# Reshaping a nanobody against a cyanobacterial DUF1902 protein

The nanobody covers a mixed surface on its target, a DUF1902 domain-containing protein from Cyanophyceae. Strands carry acidic and small side chains, a loop offers proline, glycine and alanine, and a helical face displays methionine and leucines among polar neighbors.

Target sequence: MIKSYSIEAFWDAESGVWVATSEDVPGLATEAETLDTLNNKLRQMIPELLILNGIVAEDYTGSIAIELTTHRQEIIEIVS

Starting nanobody sequence: QLQLQESGPGLVKPSETLSLTCTVSGGSEESEDEYYGWIRQPPGKGLEWIGHINRSGRTYYNPSLENRVTISVDTSKNQFSLKLSSVTAADTAVYYCARMIFDDGDSSLELYRGQGTLVTVSS

This is the structural model for those sequences.
Amino acid sequence: MIKSYSIEAFWDAESGVWVATSEDVPGLATEAETLDTLNNKLRQMIPELLILNGIVAEDYTGSIAIELTTHRQEIIEIVS
Amino acid sequence: QLQLQESGPGLVKPSETLSLTCTVSGGSEESEDEYYGWIRQPPGKGLEWIGHINRSGRTYYNPSLENRVTISVDTSKNQFSLKLSSVTAADTAVYYCARMIFDDGDSSLELYRGQGTLVTVSS
Repeated sequence: MIKSYSIEAFWDAESGVWVATSEDVPGLATEAETLDTLNNKLRQMIPELLILNGIVAEDYTGSIAIELTTHRQEIIEIVS
Repeated sequence: QLQLQESGPGLVKPSETLSLTCTVSGGSEESEDEYYGWIRQPPGKGLEWIGHINRSGRTYYNPSLENRVTISVDTSKNQFSLKLSSVTAADTAVYYCARMIFDDGDSSLELYRGQGTLVTVSS
């Protein structure tokens, strides 16, 4: 059975970055200017954090699943 | 070669503040994707992430400790620190400092961890 980990990302307009956190991956908190860069960082960080926290054994050779949910609000003015 | 060394008192009284410093040596260049963090391992238990701070000053703390923990960085001294307030016997653990450096140019991650220091909370 493949364990699934939920990641939430939101756009921080003040800082101009996507911020990712997770209740399933302790210590996961990172940011990037684009979702492509964010995904690249998440693929590198999540396995290492899971191993560091003892959630996944150091010699694990299987797969994990991640579910990334992104949130972004924009205010669009209707002008004439 | 980057090295991390924890320092601070090994014995802290209940209700006081646990204070540790991590000294970083051997590293050379600044990186925008640097994380400075702390983890701990209570006796007979698994590792517990405490928190970290990145180079931009954005902090991330374990929610169970959030109201008691402060992590800070002093780049002029190549040090970062942990303060954990209002400690109890449950805070007795081996404390490790850690540093994570992400280089998205070549998609590499470097993880460094200190040797650990035991902090005992006892009256």

Numbering runs sequentially along each chain, without an antibody scheme. Residues belong to the binder unless marked as the target's.

At the start, CDR2 meets the strands and loop through His52, Arg58 and Tyr60. Tyr35 of CDR1 joins Met100, Phe102, Ser107 and Leu109 of CDR3 on the helical face. In the framework, Trp49 lies against target Pro26 and Gly27, and Ile39 against target Leu52.

All structures and effects here come from a prediction model, and none has been measured. Each trial is compared with the baseline, the best design so far.

## Trial 1

The change p.Asn54Leu leaves predicted affinity about the same. In CDR2, Asn54 only grazes target Glu31, whereas leucine rests against target Thr30 and Glu31. The added strand contact brings no clear benefit by itself, so the starting design remains the baseline.

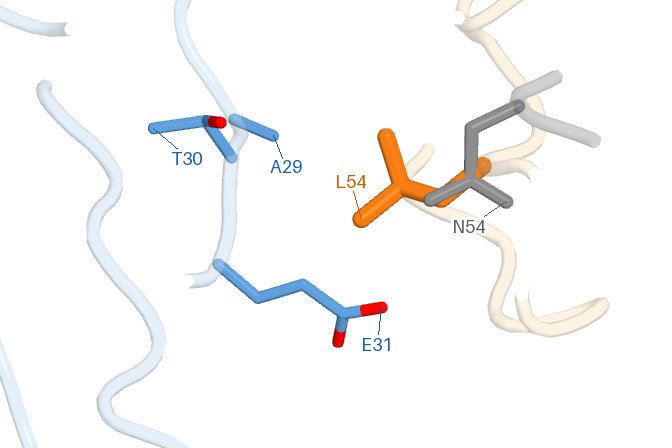
The change p.Asn54Leu near target Ala29, Thr30 and Glu31, with the old side chain gray, the new one orange and target residues blue. Throughout, dashed lines are the polar contacts of just the one model drawn; the discussion ignores those that don't recur across predictions.

## Trial 2

With p.Tyr35Ser, the nanobody is about as likely to bind, by the model, and the change is not kept. Tyr35 lies against target Met45, while the serine variant cannot be placed reliably. The ring may be dispensable here, but the contacts do not explain why.

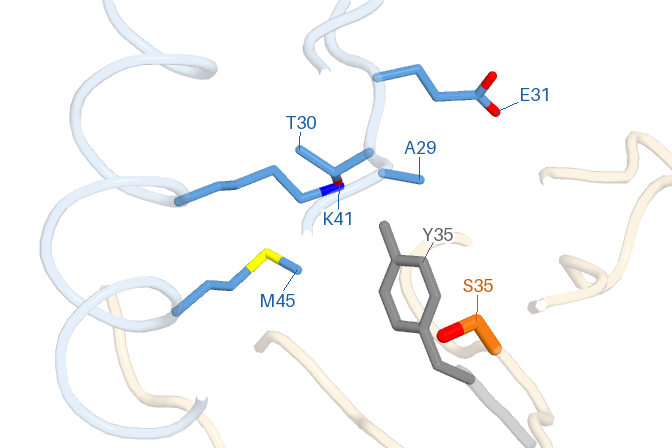
The change p.Tyr35Ser, with target Ala29, Lys41 and Met45.

## Trial 3

The pair p.Arg58Glu + p.Ser107Leu gives a predicted loss. In the baseline, Arg58 forms a salt bridge with target Asp12 and touches target Val19, while Ser107 makes a backbone hydrogen bond to target Gln44. Glutamate could repel the aspartate, but the new pose is uncertain and either change may be responsible.

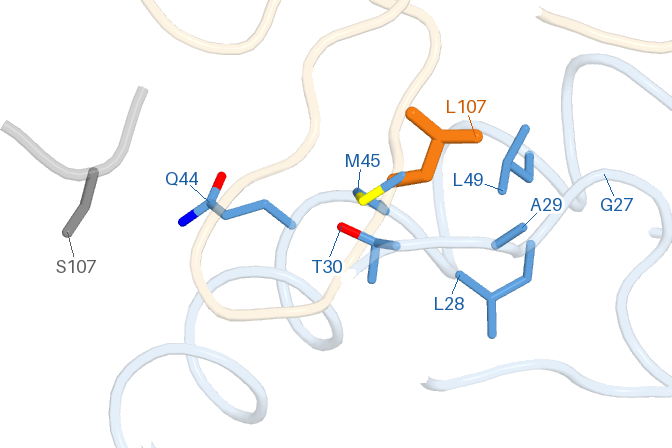
The change p.Ser107Leu, overlaid on the earlier pose, with target Gln44, Met45 and Leu49.

## Trial 4

Predicted affinity is lower with p.Asp33Arg + p.Tyr35Ala + p.Arg58Leu + p.Phe102Ser. Asp33 in CDR1 has no stable partner, but the other changes remove the rings that meet target Met45 and Lys41, and the charge that pairs with target Asp12. No dependable pose emerges to show which removal matters.

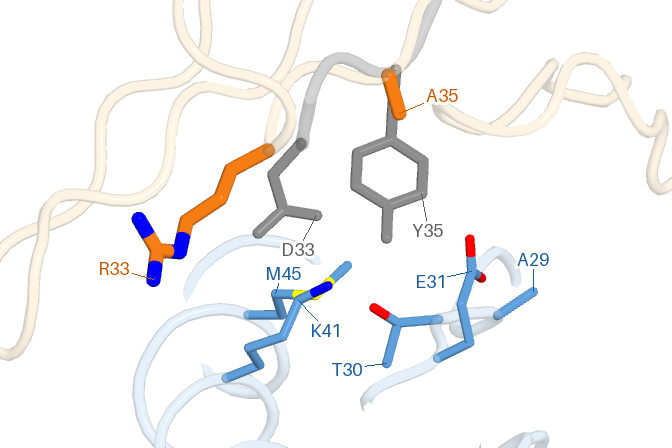
The changes p.Tyr35Ala + p.Asp33Arg, overlaid on the earlier pose, with target Glu31, Lys41 and Met45.

## Trial 5

Combining p.Phe102Gln + p.Ser107Leu makes binding less likely, by the model. These CDR3 positions face the helical surface, Phe102 at target Lys41 and Ser107 at target Gln44. Glutamine may cover the lysine's hydrocarbon stem poorly, or leucine may crowd its site; the variant's geometry is too uncertain to decide.

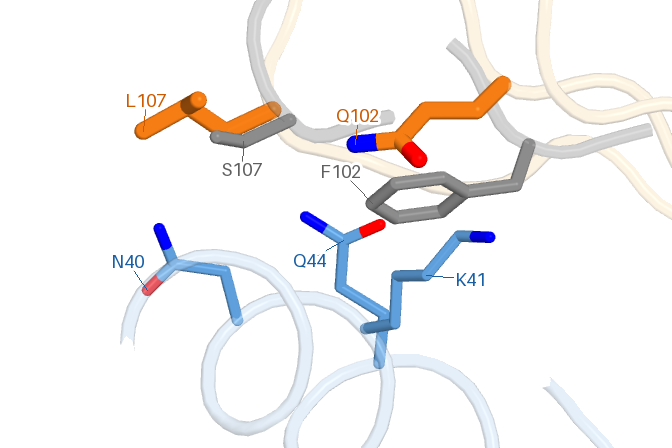
The changes p.Phe102Gln + p.Ser107Leu, with target Asn40, Lys41 and Gln44.

## Trial 6

For p.His52Ala + p.Tyr60Met, the result is a predicted loss. His52 lies over target Gly27 and Ala29 and hydrogen bonds to the alanine's backbone, while Tyr60 touches the same residue. A methyl side chain at 52 cannot supply that bond, but without a reliable pose the two changes cannot be separated.

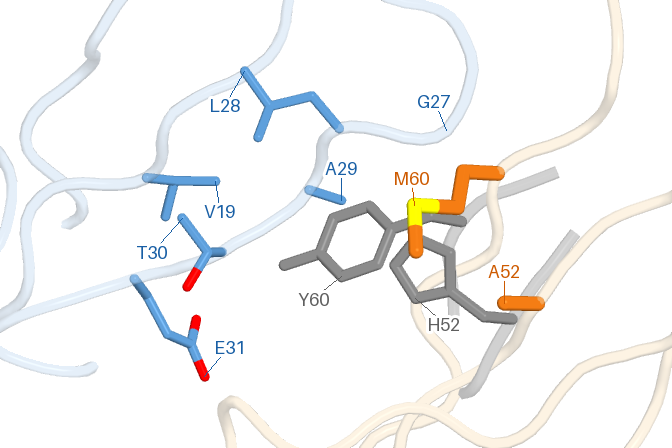
The changes p.His52Ala + p.Tyr60Met, with target Val19, Gly27 and Ala29.

## Trial 7

On its own, p.Tyr60Val lowers predicted affinity. Tyrosine reaches target Ala29 in the loop, and the model finds no convincing placement for its replacement. Valine is short and branches next to the backbone, so it may lack the reach for this patch.

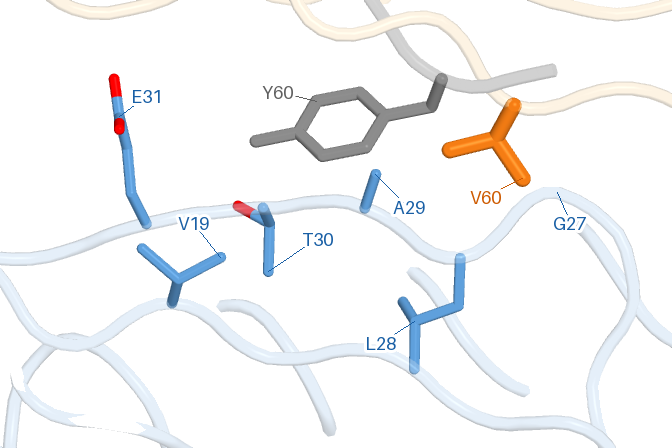
The change p.Tyr60Val, with target Val19, Gly27 and Ala29.

## Trial 8

The variant p.Asp33Tyr + p.Tyr35Gly + p.Arg58Asp + p.Leu111Asp is less likely to bind, by the model. It strips away the ring on target Met45 and puts acids where Arg58 pairs with target Asp12 and Leu111 of CDR3 brushes target Glu48. Charge repulsion is plausible, although the new contacts are unresolved.

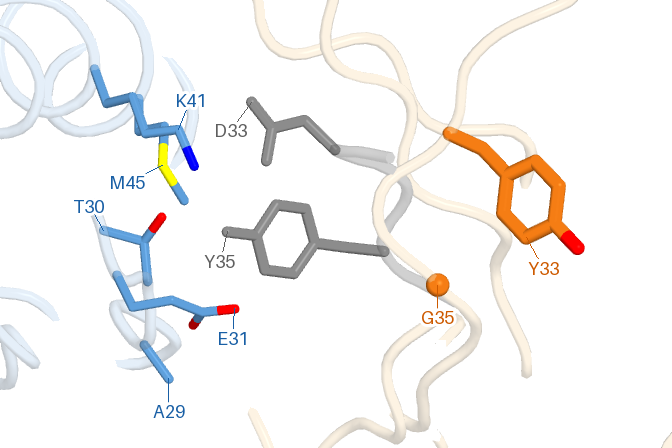
The changes p.Tyr35Gly + p.Asp33Tyr, with target Glu31, Lys41 and Met45.

## Trial 9

With p.His52Phe + p.Ser56Lys + p.Met100Val + p.Phe102Trp, predicted affinity hardly moves. In the baseline, His52 covers the loop, Ser56 skims target Glu31, Met100 meets target Met45 and Leu49, and Phe102 meets target Lys41. Retaining rings and hydrophobic character may preserve some packing, but no trustworthy pose confirms it. The starting design is still the baseline.

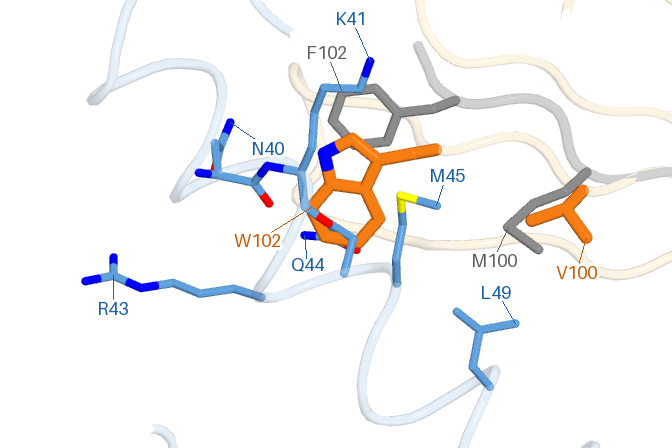
The changes p.Phe102Trp + p.Met100Val, overlaid on the earlier pose, with target Lys41, Met45 and Leu49.

## Trial 10

Together, p.Glu34Asp + p.Asn54Leu + p.Asp104Glu + p.Ser107Asn give a predicted gain, and all four enter the baseline. In CDR1, Glu34 has no steady partner, but the shorter aspartate hydrogen bonds to target Thr30 and forms a salt bridge with target Lys41, spanning strand and helix. Leu54 rests on target Thr30 and Glu31, and Arg58 gains a salt bridge to that glutamate.

In CDR3, the longer Glu104 settles against target Thr37, which aspartate scarcely reaches. Asn107 trades serine's backbone bond to target Gln44 for packing and a hydrogen bond at target Asn40. Since p.Asn54Leu alone is neutral, the gain probably needs at least one of the other changes.

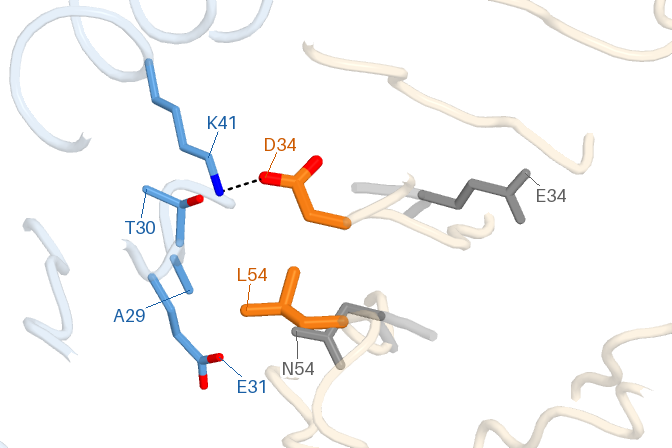
The changes p.Asn54Leu + p.Glu34Asp, with target Thr30, Glu31 and Lys41.

## Trial 11

The set p.Leu54Arg + p.Arg58His + p.Asn107Thr + p.Leu111Lys produces a large predicted loss. Histidine, shorter and mostly neutral, is unlikely to sustain arginine's salt bridges to target Asp12 and Glu31. Leu54's strand packing and Asn107's bond to target Asn40 are also at risk. The pose is uncertain, but new positive charges at positions near target Glu31 and Glu48 evidently do not rescue the combination.

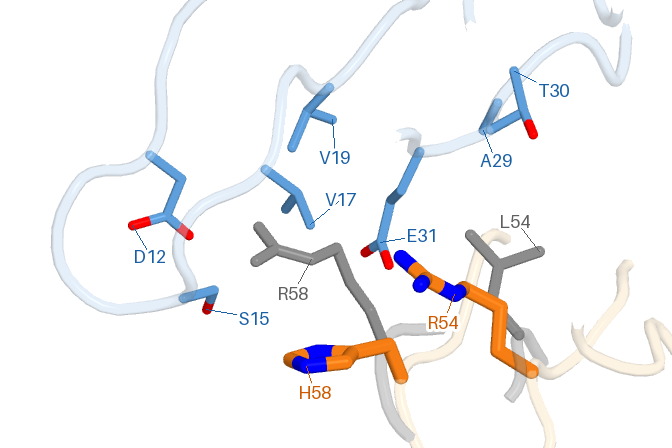
The changes p.Arg58His + p.Leu54Arg, overlaid on the earlier pose, with target Asp12, Thr30 and Glu31.

## Trial 12

After p.Leu54His + p.Arg58Lys + p.Tyr60Ile + p.Leu109Met, predicted affinity is lower. The original residues span the site, from Leu54 and Tyr60 on the strands to Leu109 on target Gln44 and Met45. Lysine keeps the charge at 58 but may join target Asp12 and Glu31 less well than arginine's broad tip. With several changes and no firm pose, that remains a guess.

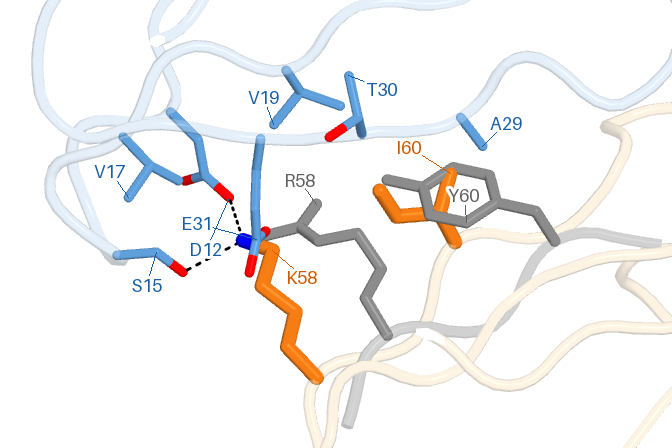
The changes p.Arg58Lys + p.Tyr60Ile, with target Asp12, Val19, Ala29 and Glu31.

## Trial 13

The swap p.Leu54Ile is neutral in the prediction. Isoleucine covers target Thr30 and Glu31 as leucine does, and Ser56 picks up a backbone hydrogen bond to the glutamate. This strand seems to accept either branching pattern, and leucine stays.

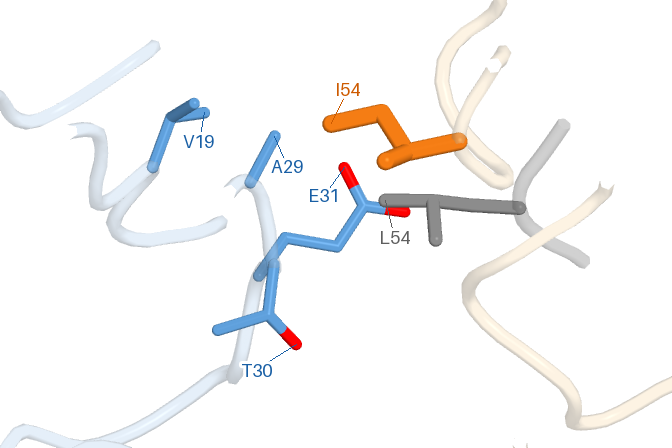
The change p.Leu54Ile, with target Ala29, Thr30 and Glu31.

## Trial 14

With p.Leu54Ala, the design is less likely to bind, by the model. Alanine loses touch with target Thr30 and Glu31, the pose shifts, and Asn107 loses its hydrogen bond to target Asn40. New packing of Phe102 on target Gln44 and Leu109 on target Glu48 does not compensate. A larger side chain at 54 appears to steady this baseline.

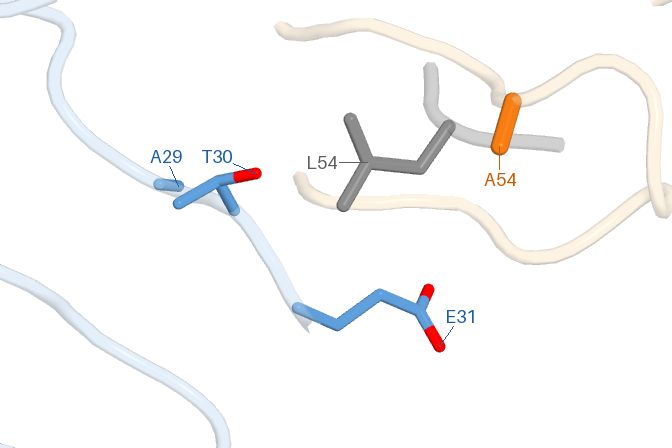
The change p.Leu54Ala, with target Ala29, Thr30 and Glu31.

## Trial 15

The change p.Tyr60Ile brings no clear predicted gain or loss. Isoleucine keeps the contact with target Ala29 and exchanges target Thr21 for target Gly27, while Trp49 gains target Leu49 and Leu52. An aromatic ring therefore seems unnecessary at 60, although tyrosine remains in the baseline.

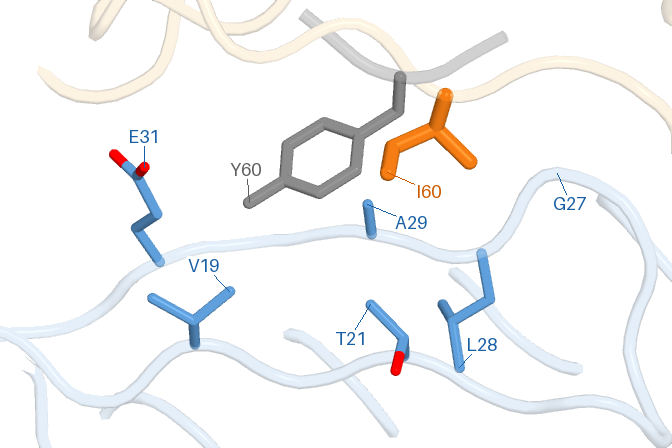
The change p.Tyr60Ile, with target Thr21, Gly27 and Ala29.

## Trial 16

For p.Tyr35Phe + p.Leu109Ala, predicted affinity is higher, and both changes are carried forward. The trimmed side chains keep their partners: target Met45 for Phe35, and target Gln44 and Met45 for Ala109.

Elsewhere, Trp49 now meets target Leu49 and Leu52 and hydrogen bonds to target Asn53. Ile39 leaves target Leu52, Glu104 leaves target Thr37, and His52 loses its bond to the backbone of target Ala29. Less bulk may let the framework settle differently against the helical face, but neither change can be credited alone.

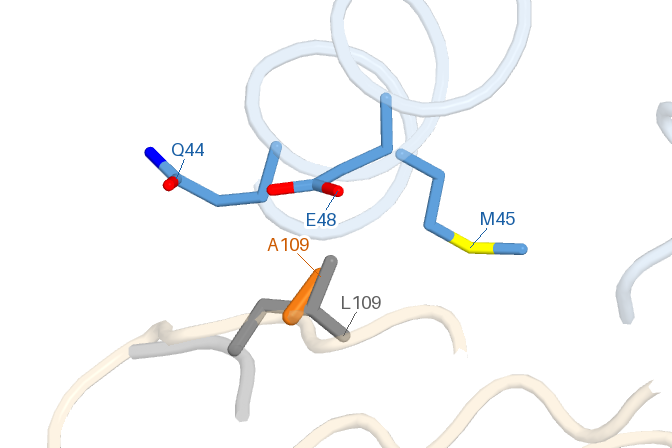
The change p.Leu109Ala, with target Gln44, Met45 and Glu48.

## Trial 17

Introducing p.Asn107Asp leaves the modelled likelihood of binding about level. The two residues are similar in shape and both lean on target Asn40, which suggests that this contact is fairly indifferent to the added charge. Asparagine is retained.

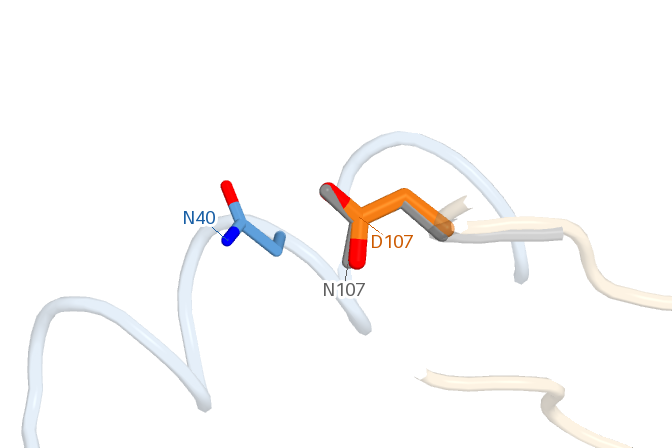
The change p.Asn107Asp beside target Asn40.

## Trial 18

The single change p.Tyr60Met yields a large predicted gain and joins the baseline. Methionine keeps tyrosine's contacts with target Val19 and Ala29 but gives up target Thr21, and Leu111 gains a backbone hydrogen bond to target Glu48.

A long, flexible side chain may fit these small hydrophobic residues better than a rigid ring, though the contacts hardly explain the size of the gain. The same change accompanies a predicted loss in trial 6, perhaps because of p.His52Ala or the different baseline.

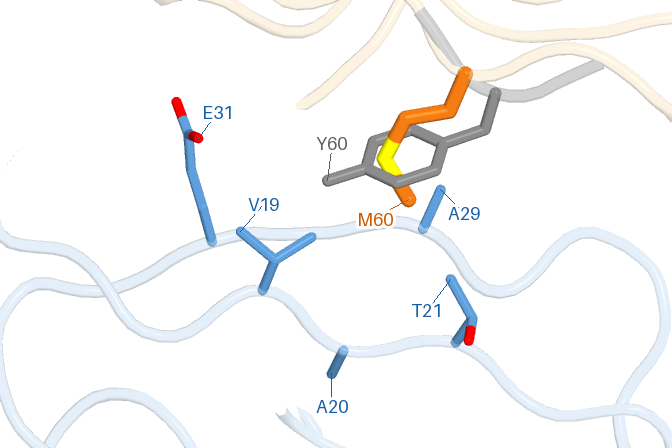
The change p.Tyr60Met, with target Val19, Thr21 and Ala29.

## Trial 19

With p.Phe35Gly, predicted affinity falls, so phenylalanine stays. Glycine loses the contact with target Met45, and Leu111 loses its bond to target Glu48 and its packing on target Leu49. Added contacts from Asp34, Met60 and Asn107 do not make up for this. Since serine is tolerated in trial 2, the cause may be glycine's flexibility or a greater reliance on the ring in this baseline.

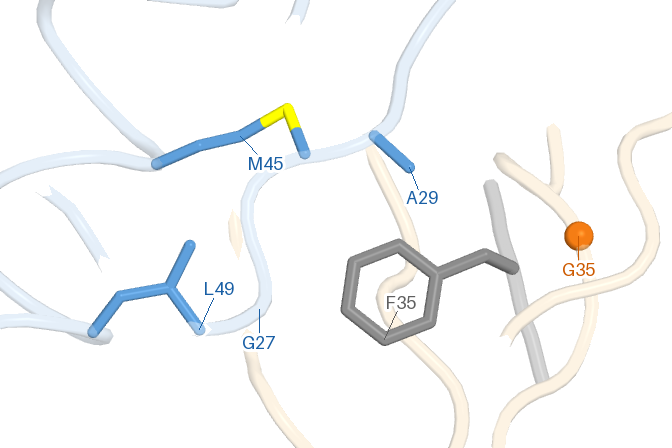
The change p.Phe35Gly, with target Met45 and Leu49.

## What this target wants from a binder

The best design comes from trial 18 and is far more likely to bind than the start, by the model, with a confidently predicted interface. It carries p.Glu34Asp + p.Tyr35Phe + p.Asn54Leu + p.Tyr60Met + p.Asp104Glu + p.Ser107Asn + p.Leu109Ala.

Final sequence: QLQLQESGPGLVKPSETLSLTCTVSGGSEESEDDFYGWIRQPPGKGLEWIGHILRSGRTMYNPSLENRVTISVDTSKNQFSLKLSSVTAADTAVYYCARMIFDEGDNSAELYRGQGTLVTVSS

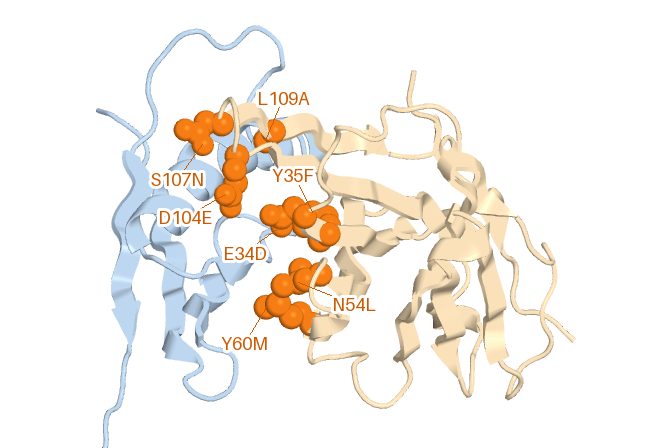
The final complex, with the target pale blue, the binder pale orange and side chains that differ from the start as orange spheres.

On the strands and loop, the predictions favor methionine at 60 against target Val19 and Ala29, and leucine or isoleucine at 54 over target Thr30 and Glu31, with a ring at 52 covering target Gly27. They also favor complementary charges: Arg58 for target Asp12 and Glu31, and Asp34 for target Lys41, although neither position is tested alone.

On the helical face, the favored design surrounds target Met45 with nonpolar Phe35, Met100 and a small Ala109. Phe102 covers target Lys41, Trp49 and Leu111 meet the target's leucines, and either asparagine or aspartate serves at 107.

The predictions argue against alanine at 54, valine at 60 and glycine at 35. They also discourage replacing Arg58 or placing leucine at 107, though that evidence comes only from combined changes.